Q: The target is a bacterial plasmid stabilization protein: MKVKIDKSFEKDTKKVKDKKLLAKVADVIEQVQSSENNRGIKNLKKLKGSHNCYRIRVGEYRIGIIIEGEMVEFIRFLPRKNVYDQFP

The starting binder is an antibody Fv: VH: QVQLVQSGAEVKKPGASVKVSCKASGYDFIIYLVHWVRQAPGQGLEWVGWILPFLDVAFYAQKFRGRVTMTRDTSISTAYMELSRLRSDDTAVYYCARLPYGQATNRTAYWGRGTLVTVSS VL: QAVLTQPPSVSGAPGQRVTISCTGSSSNIGGGNDVHWYQQLPGTAPKLLIYGNNNRASGVPDRFSGSKSGTSASLAITGLQAEDEADYYCQSLASGRSSKVFGGGTQLTVL

Computed backbone of the complex, before any changes:
């Protein structure tokens, strides 16, 4: 699938100092690029009440994404408890 | 077409540092890992580490931690590997590469031509 | 760093079948990680042959095939040709999927 990085995702990831966590985020990006469709994306869940909004679990964090066709846009990188309030 | 163009050969003395460059073209540089792999004369391939340019995050093989630094300049689509406190057994060809991840989808790998680093007294 | 074990050398006559083994452990191949294979001709950079255990890279003839079972993987070359004389490397992920690990390499000689 094609990957697009939103400026808000870039800003969120710059706040994170944990190198091991960032390496996991890098792995997720590579996994999404290597996937043909949503079924190939691990730890994916659709968010209720929002069109085409999903999250990917990474430890205590969540990656907020929008999926349209073959395009996956990485929007937010938030602690799990904040994703419901701040994403979309 | 994808290309990875590396800097030229280097000759260094023990204790010095070397910085190898890898300029990428033909793909979206910031969202793919750049791997560094070395090969000593007559020896096999040895993985050194990777950098994800977008995140400016690198991960190093344990053997090289404390001596290797991977950086990038996204404005010129270039990755760098710097190896410090060089020893004679660091003599090798150093490759940058884009390697496949899993079963799905990445049907090609891309390798630079390599940079020979010779460490001799 | 975990190492994948390959035989140092294999040989075969033209037209024959050869196999190259790649033996790992539960921390790499046995952890469900995919295996990739590279061909390296003398004086050149490695070239991808097989990705994701058993998928041929673009332009690779169908006489090259890969498989994985348990903690091991195998590259098979049928209809061996003189131009197949090269070094062959397997590669996988290591613990935590952030590290990569290569096999020691196998020198194939065509008799």
């Amino acid at each position: 699938m094609k990957v697009k990085i939103d400026k808000s995702f870039e800003k969120d990831t710059k706040k994170v100092k944990d190198k091991k966590l960032l390496a996991k985020v890098a792995d997720v990006i590579e996994q999404v690029q290597s996937s043909e469709n949503n079924r190939g994306i691990k730890n994916l869940k659709k968010l209720k009440g929002s069109h085409n909004c999903y999250r990917i679990r990474v430890g205590e964090y969540r990656i907020g994404i929008i999926i349209e066709g073959e395009m996956v846009e990485f929007i937010r990188f938030l602690p799990r408890k904040n994703v419901y309030d701040q994403f979309p | 077409q994808v290309q990875l163009v590396q800097s030229g050969a280097e000759v260094k003395k023990p204790g010095a540092s070397v910085k190898v460059s890898c300029k990428a073209s033909g793909y979206d540089f910031i969202i793919y890992l750049v791997h560094w792999v070395r090969q000593a004369p007559g020896q096999g391939l040895e993985w050194v580490g990777w950098i994800l340019p977008f995140l400016d995050v690198a991960f190093y093989a344990q053997k090289f931690r404390g001596r290797v630094t991977m950086t990038r300049d996204t404005s010129i689509s270039t990755a760098y590997m710097e190896l410090s406190r060089l020893r004679s057994d660091d003599t090798a060809v150093y490759y940058c590469a884009r390697l496949p991840y899993g079963q799905a989808t990445n049907r090609t790998a891309y390798w630079g031509r390599g940079t020979l680093v010779t460490v001799s007294s | 760093q975990a190492v994948l074990t390959q035989p140092p050398s294999v040989s075969g006559a033209p037209g024959q079948r050869v196999t190259i083994s790649c033996t790992g452990s539960s921390s790499n191949i046995g952890g469900g990680n995919d295996v990739h294979w590279y061909q390296q001709l003398p004086g050149t950079a490695p070239k991808l042959l097989i990705y994701g255990n058993n998928n041929r890279a673009s332009g690779v003839p169908d006489r090259f095939s890969g498989s994985k079972s348990g903690t091991s993987a195998s590259l098979a070359i049928t209809g061996l040709q003189a131009e197949d004389e090269a070094d062959y490397y397997c590669q996988s992920l290591a613990s935590g999927r952030s590290s990569k690990v290569f096999g020691g390499g196998t020198q194939l000689t065509v008799l």

How does it sit?

A: All structures and outcomes here are computed predictions, not laboratory measurements. Numbering runs sequentially along each chain.

In CDR-H2, heavy-chain W50, L52, F54, L55 and V57 cover a largely helical target patch including I5, F9, T13, L22, V25 and A26. In CDR-H1, heavy-chain I31, Y32 and L33 meet target V3, I5, E30 and Q33. In CDR-H3, heavy-chain Y101 and A104 reach target D27, E30, Q31 and S34. This design is the baseline until a step betters it.

Q: What do heavy-chain L52T and Y101W do?

A: The modelled interface deteriorates sharply. Heavy-chain L52 originally rests on target A26, while heavy-chain Y101 hydrogen-bonds to target D27 and lies against E30 and Q31. The variant has no reliable pose. Lost nonpolar surface or tryptophan's bulk could be responsible.

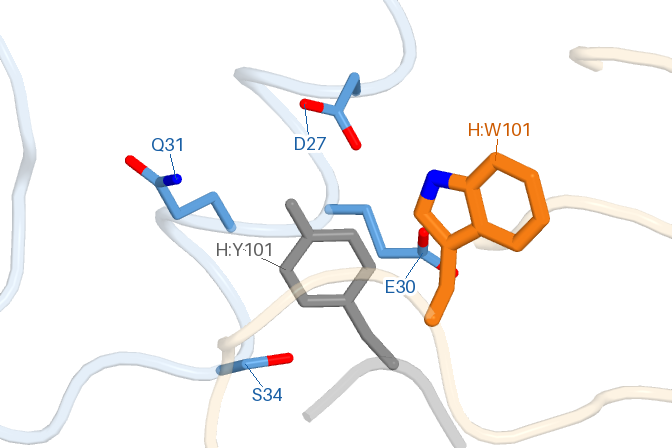
Heavy-chain Y101W is overlaid on the baseline pose, with the old side chain gray, the new one orange, and target D27, E30, Q31 and S34 blue. The close-ups each come from a single predicted structure, whose polar contacts are dashed; only those that persist from model to model count as bonds in the text.

Q: And heavy-chain L33N with Y101D?

A: This pair is predicted to weaken binding. Both original residues touch target E30, and their replacements cannot be placed confidently. Aspartate may be repelled by target D27 and E30, though its effect is not isolated.

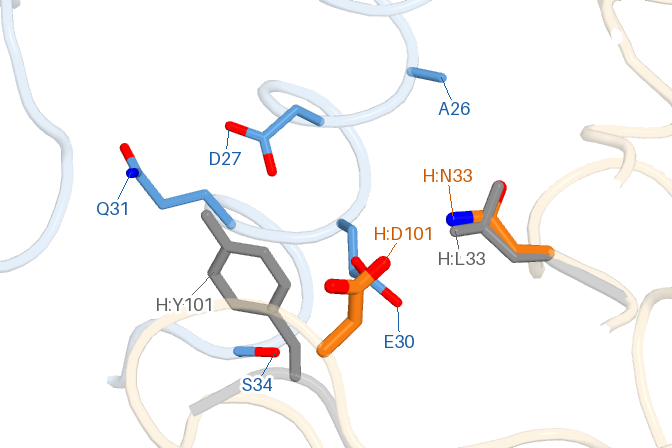
Heavy-chain Y101D and L33N are overlaid on the baseline pose near target A26, D27 and E30.

Q: How about heavy-chain W50L with A104Y?

A: The modelled interface deteriorates. Heavy-chain W50 covers target A23 and A26, whereas the smaller leucine finds no stable partner. Heavy-chain position 104 trades target S34 for S35, and heavy-chain L55 loses target V25. Thinner nonpolar packing is a plausible cause.

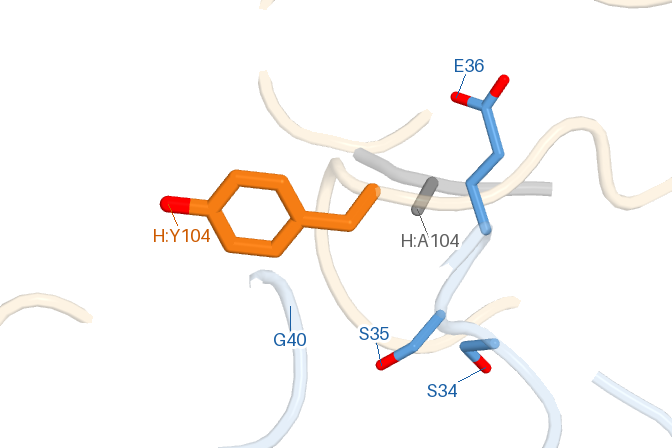
Heavy-chain A104Y appears beside target S34, S35, E36 and G40.

Q: What happens with light-chain K100E, in CDR-L3?

A: It is predicted to weaken binding. The lysine only grazes target E30, and the variant's pose is uncertain. Reversing the charge probably turns a mild attraction into repulsion.

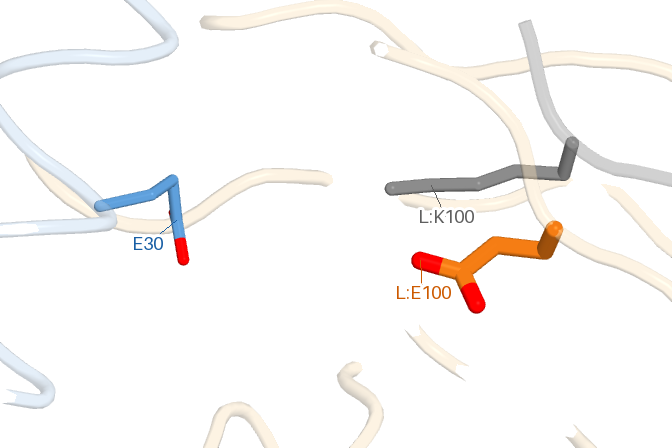
Light-chain K100E is shown with target E30.

Q: And heavy-chain L33G?

A: Here the modelled interface deteriorates greatly. Leucine lies against target E30, and with glycine no dependable pose emerges. Removing the side chain may both leave a gap and loosen CDR-H1.

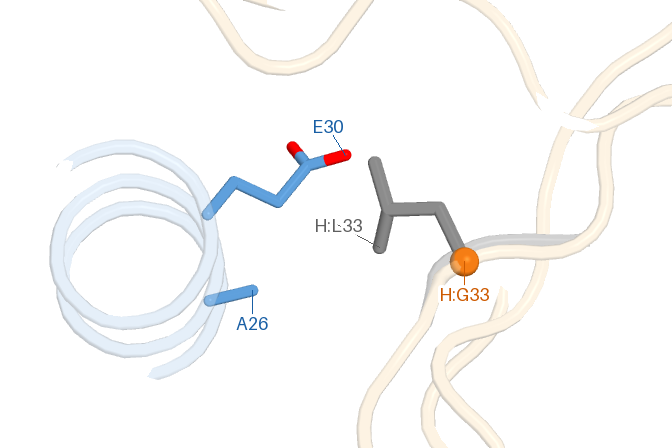
Heavy-chain L33G is shown with target A26 and E30.

Q: What if heavy-chain W50L comes with heavy-chain L99N, in CDR-H3?

A: Predicted binding is about unchanged, so the baseline stays. Heavy-chain L50 again lacks a steady contact, but heavy-chain N99 settles against target E30, which leucine only brushed. The pose shifts: heavy-chain H35 hydrogen-bonds to target E30, and contacts form with target A26 and K14 while others with L22, V25 and Q31 disappear. Gains may offset losses.

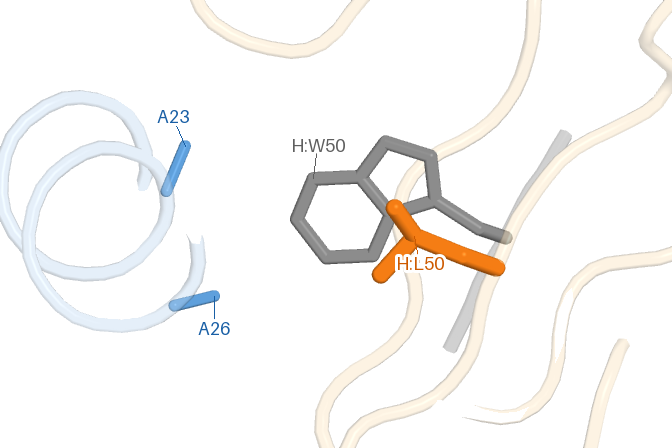
Heavy-chain W50L appears beside target A23 and A26.

Q: How does heavy-chain V57Q fare?

A: The mutation is predicted to weaken binding. Glutamine keeps valine's contact with target L22, and heavy-chain A104 gains target E36, so the contacts alone do not explain it. A polar amide may suit that leucine less well.

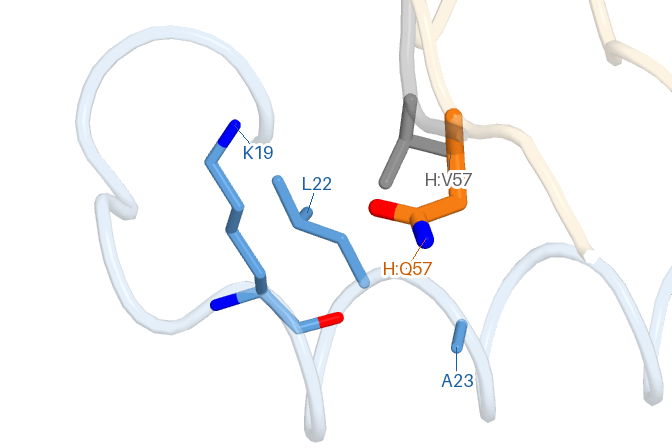
Heavy-chain V57Q is drawn with target K19, L22 and A23.

Q: And light-chain R97K, in CDR-L3?

A: The modelled interface deteriorates severely. The arginine sits near the like-charged target K42, and the variant cannot be positioned reliably. Lysine keeps the same charge, so the size of the loss is unexplained.

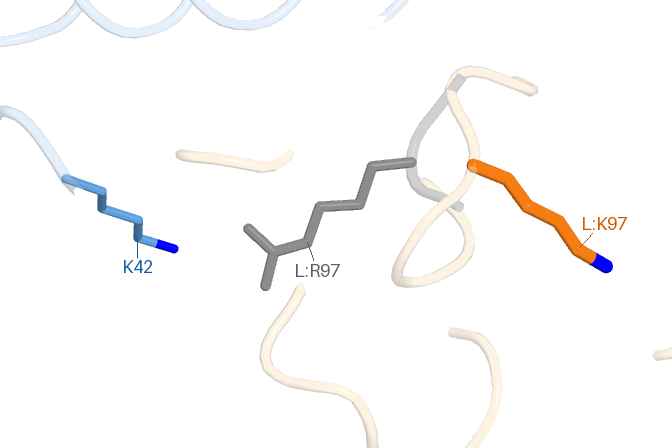
Light-chain R97K is overlaid on the baseline pose near target K42.

Q: What about heavy-chain Y32I with Y101D?

A: Together they are predicted to weaken binding. Heavy-chain Y32 originally leans on target Q33, and the new contacts are uncertain. Aspartate near target D27 and E30 is again a suspect, but so is the loss of either aromatic ring.

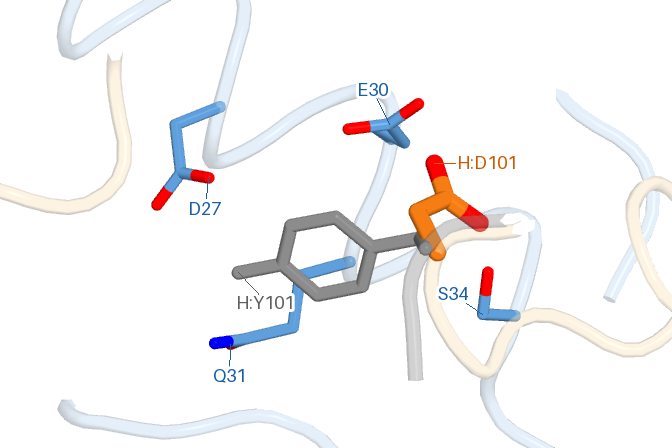
Heavy-chain Y101D is overlaid on the baseline pose near target D27, E30, Q31 and S34.

Q: And a step with heavy-chain L33N and V57E?

A: The modelled interface deteriorates. The original side chains touch target E30 and L22 respectively, and the variant has no trustworthy pose. Making both polar may cost packing, particularly with a charge beside target L22.

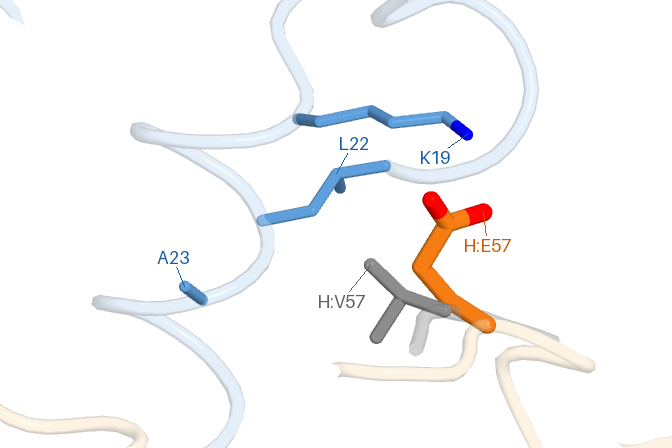
Heavy-chain V57E is drawn with target K19, L22 and A23.

Q: What comes of heavy-chain W50L with T105Y?

A: This step is predicted to weaken binding greatly. The ring covering target A23 and A26 is gone, and a bulky tyrosine replaces a CDR-H3 threonine that skims target S34 and E36. Crowding is possible, but the pose is too uncertain to tell.

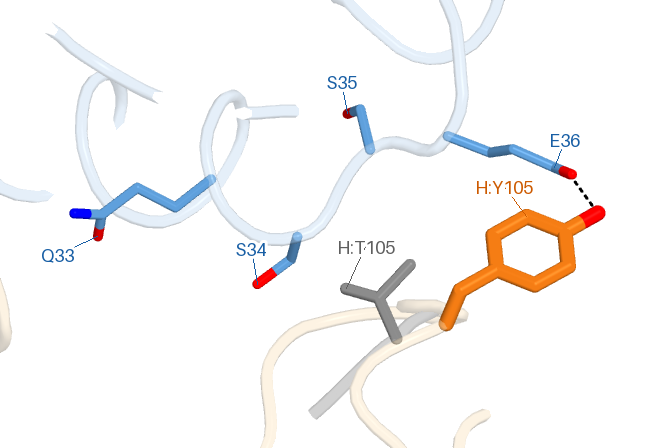
Heavy-chain T105Y appears beside target Q33, S34, S35 and E36.

Q: How about heavy-chain L55I?

A: The modelled interface improves, and this becomes the baseline. Leucine touches target T13, V25 and A26, while isoleucine keeps only T13. Elsewhere, heavy-chain R107 gains a salt bridge with target E30, so the benefit may be indirect, with the differently branched side chain adjusting the fit.

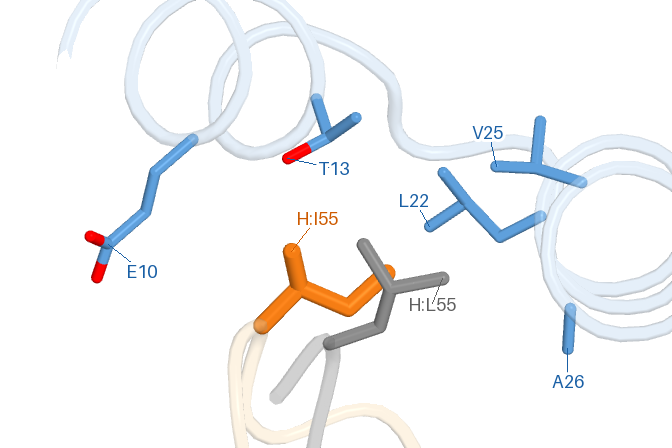
Heavy-chain L55I is shown with target E10, T13, L22, V25 and A26.

Q: And heavy-chain F54L with I55L?

A: They are predicted to strengthen binding and are carried forward. Heavy-chain F54 contacts target I5, F9 and I29, whereas leucine contacts I5 and E10. The restored heavy-chain L55 regains target V25 and A26, although heavy-chain R107 loses its salt bridge and heavy-chain Y101 its hydrogen bond to target D27.

The new baseline differs from the start only by heavy-chain F54L, so that mutation accounts for the gain over the start. A smaller, flexible side chain may fit more easily beside target I5.

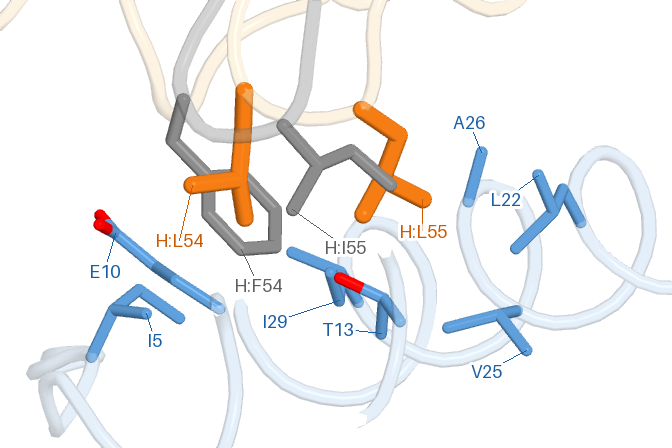
Heavy-chain F54L and I55L appear with target I5, E10, T13, V25, A26 and I29.

Q: What does heavy-chain Y101R do?

A: The modelled interface holds about level, and the baseline keeps tyrosine. Arginine retains packing against target E30, Q31 and S34, loses a backbone hydrogen bond to S34, and forms salt bridges with D27 and E30. Heavy-chain R107 also engages target E30, Q33 and S34. The cost of stripping water from these charges may cancel their attraction.

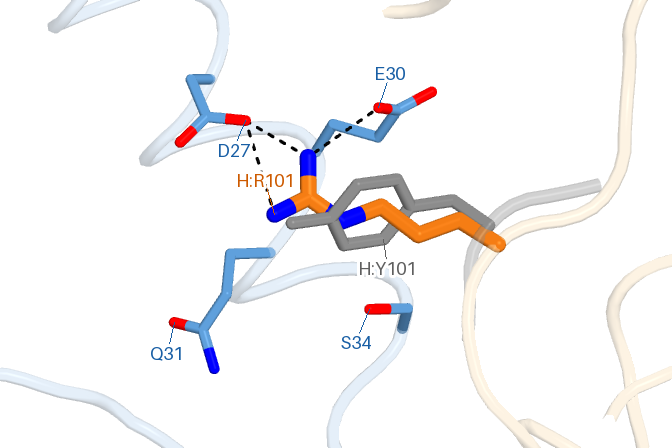
Heavy-chain Y101R is drawn with target D27, E30, Q31 and S34.

Q: And heavy-chain Y101N with A104Q?

A: Predicted binding is much the same, and neither is kept. Asparagine touches target E30 and hydrogen-bonds to its backbone, giving up tyrosine's contacts with Q31 and S34. Glutamine merely brushes target S34 and E36, where alanine rested on S34. The new hydrogen bond may compensate for lost packing.

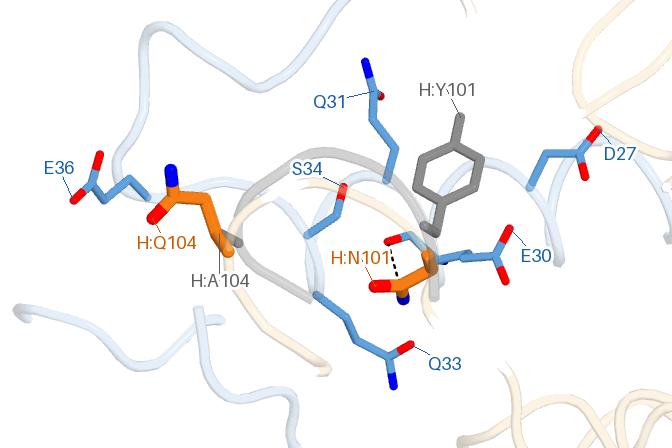
Heavy-chain Y101N and A104Q appear with target E30, Q31, S34 and E36.

Q: What about heavy-chain I31N with Y101K?

A: The modelled interface deteriorates sharply, leaving no convincing pose. In the baseline, heavy-chain I31 touches target I5, on a strand, and its backbone hydrogen-bonds to target Q33. Since heavy-chain position 101 tolerates arginine, suspicion falls on losing the nonpolar isoleucine, but lysine cannot be cleared.

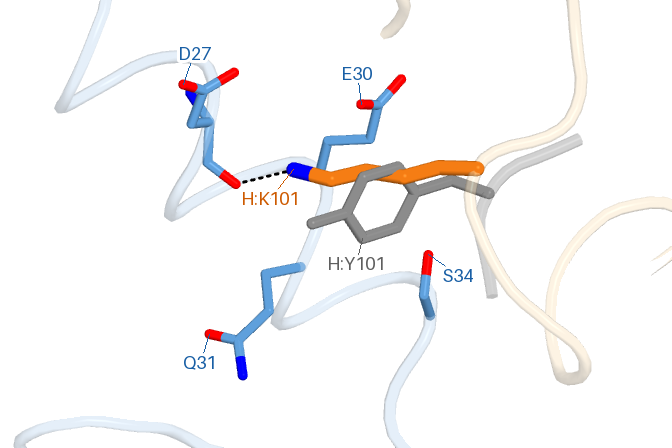
Heavy-chain Y101K is shown with target D27, E30, Q31 and S34.

Q: How do heavy-chain L33F and V57A fare?

A: They are predicted to weaken binding. Phenylalanine adds target A26 to the E30 contact, alanine keeps target L22 but loses A23, and heavy-chain Y101 loses target Q31. The ring may be too large, or alanine too small.

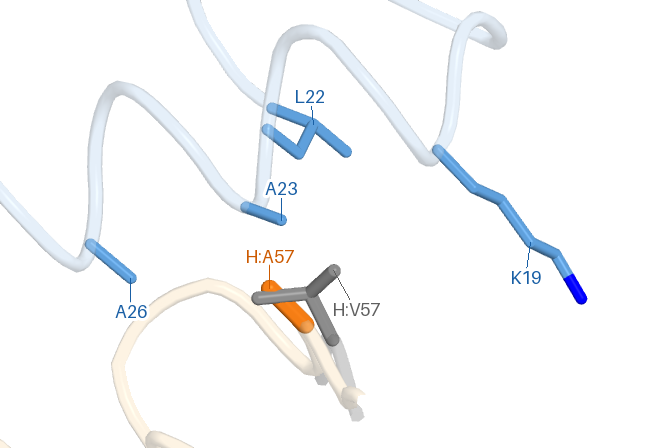
Heavy-chain V57A is drawn with target K19, L22, A23 and A26.

Q: And heavy-chain L33H with Y101L?

A: The modelled interface improves, and both join the baseline. Histidine spans target A26 and E30, where leucine reached only E30. Heavy-chain L101 keeps packing against target E30 and S34, trades Q31 for Q33, and drops the backbone hydrogen bond to S34. A compact polar ring may suit the boundary between alanine and glutamate, but neither mutation can be credited alone.

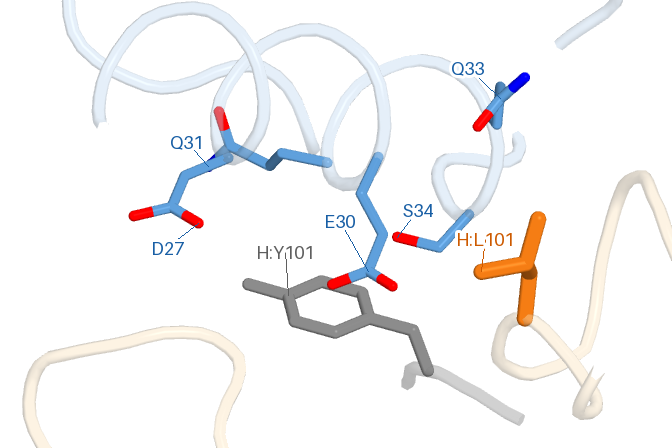
Heavy-chain Y101L appears with target D27, E30, Q31, Q33 and S34.

Q: Which design is best overall?

A: The one carrying heavy-chain L33H, F54L and Y101L, whose confidently modelled interface is far better than the start's: VH: QVQLVQSGAEVKKPGASVKVSCKASGYDFIIYHVHWVRQAPGQGLEWVGWILPLLDVAFYAQKFRGRVTMTRDTSISTAYMELSRLRSDDTAVYYCARLPLGQATNRTAYWGRGTLVTVSS VL: QAVLTQPPSVSGAPGQRVTISCTGSSSNIGGGNDVHWYQQLPGTAPKLLIYGNNNRASGVPDRFSGSKSGTSASLAITGLQAEDEADYYCQSLASGRSSKVFGGGTQLTVL

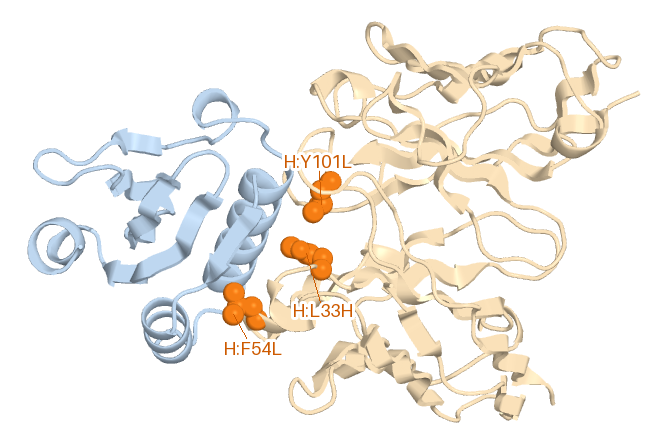
The whole final complex shows the target in pale blue, the binder in pale orange, and side chains that differ from the start as orange spheres.

Q: What does this target want from a binder?

A: The predictions favor nonpolar CDR-H2 side chains over target I5, T13, L22, A23, V25 and A26, supplied by heavy-chain W50, L52, L54, L55 and V57. Leucine does better than phenylalanine at heavy-chain position 54.

Around target E30, Q33 and S34, they favor heavy-chain H33 and L101 together, with heavy-chain I31, Y32 and T105 holding target Q33. Polar contacts complete the site: light-chain K100 forms a salt bridge with target E30, light-chain S98 hydrogen-bonds to target D27, and the heavy-chain D56 backbone to target K19. Extra salt bridges from heavy-chain position 101 bring no clear predicted gain.

The predictions disfavor glycine at heavy-chain 33, glutamine at heavy-chain 57, lysine at light-chain 97 and glutamate at light-chain 100. Less certainly, because the evidence comes from paired mutations, they also argue against aspartate at heavy-chain 101, asparagine at heavy-chain 31 or 33, and shrinking heavy-chain W50.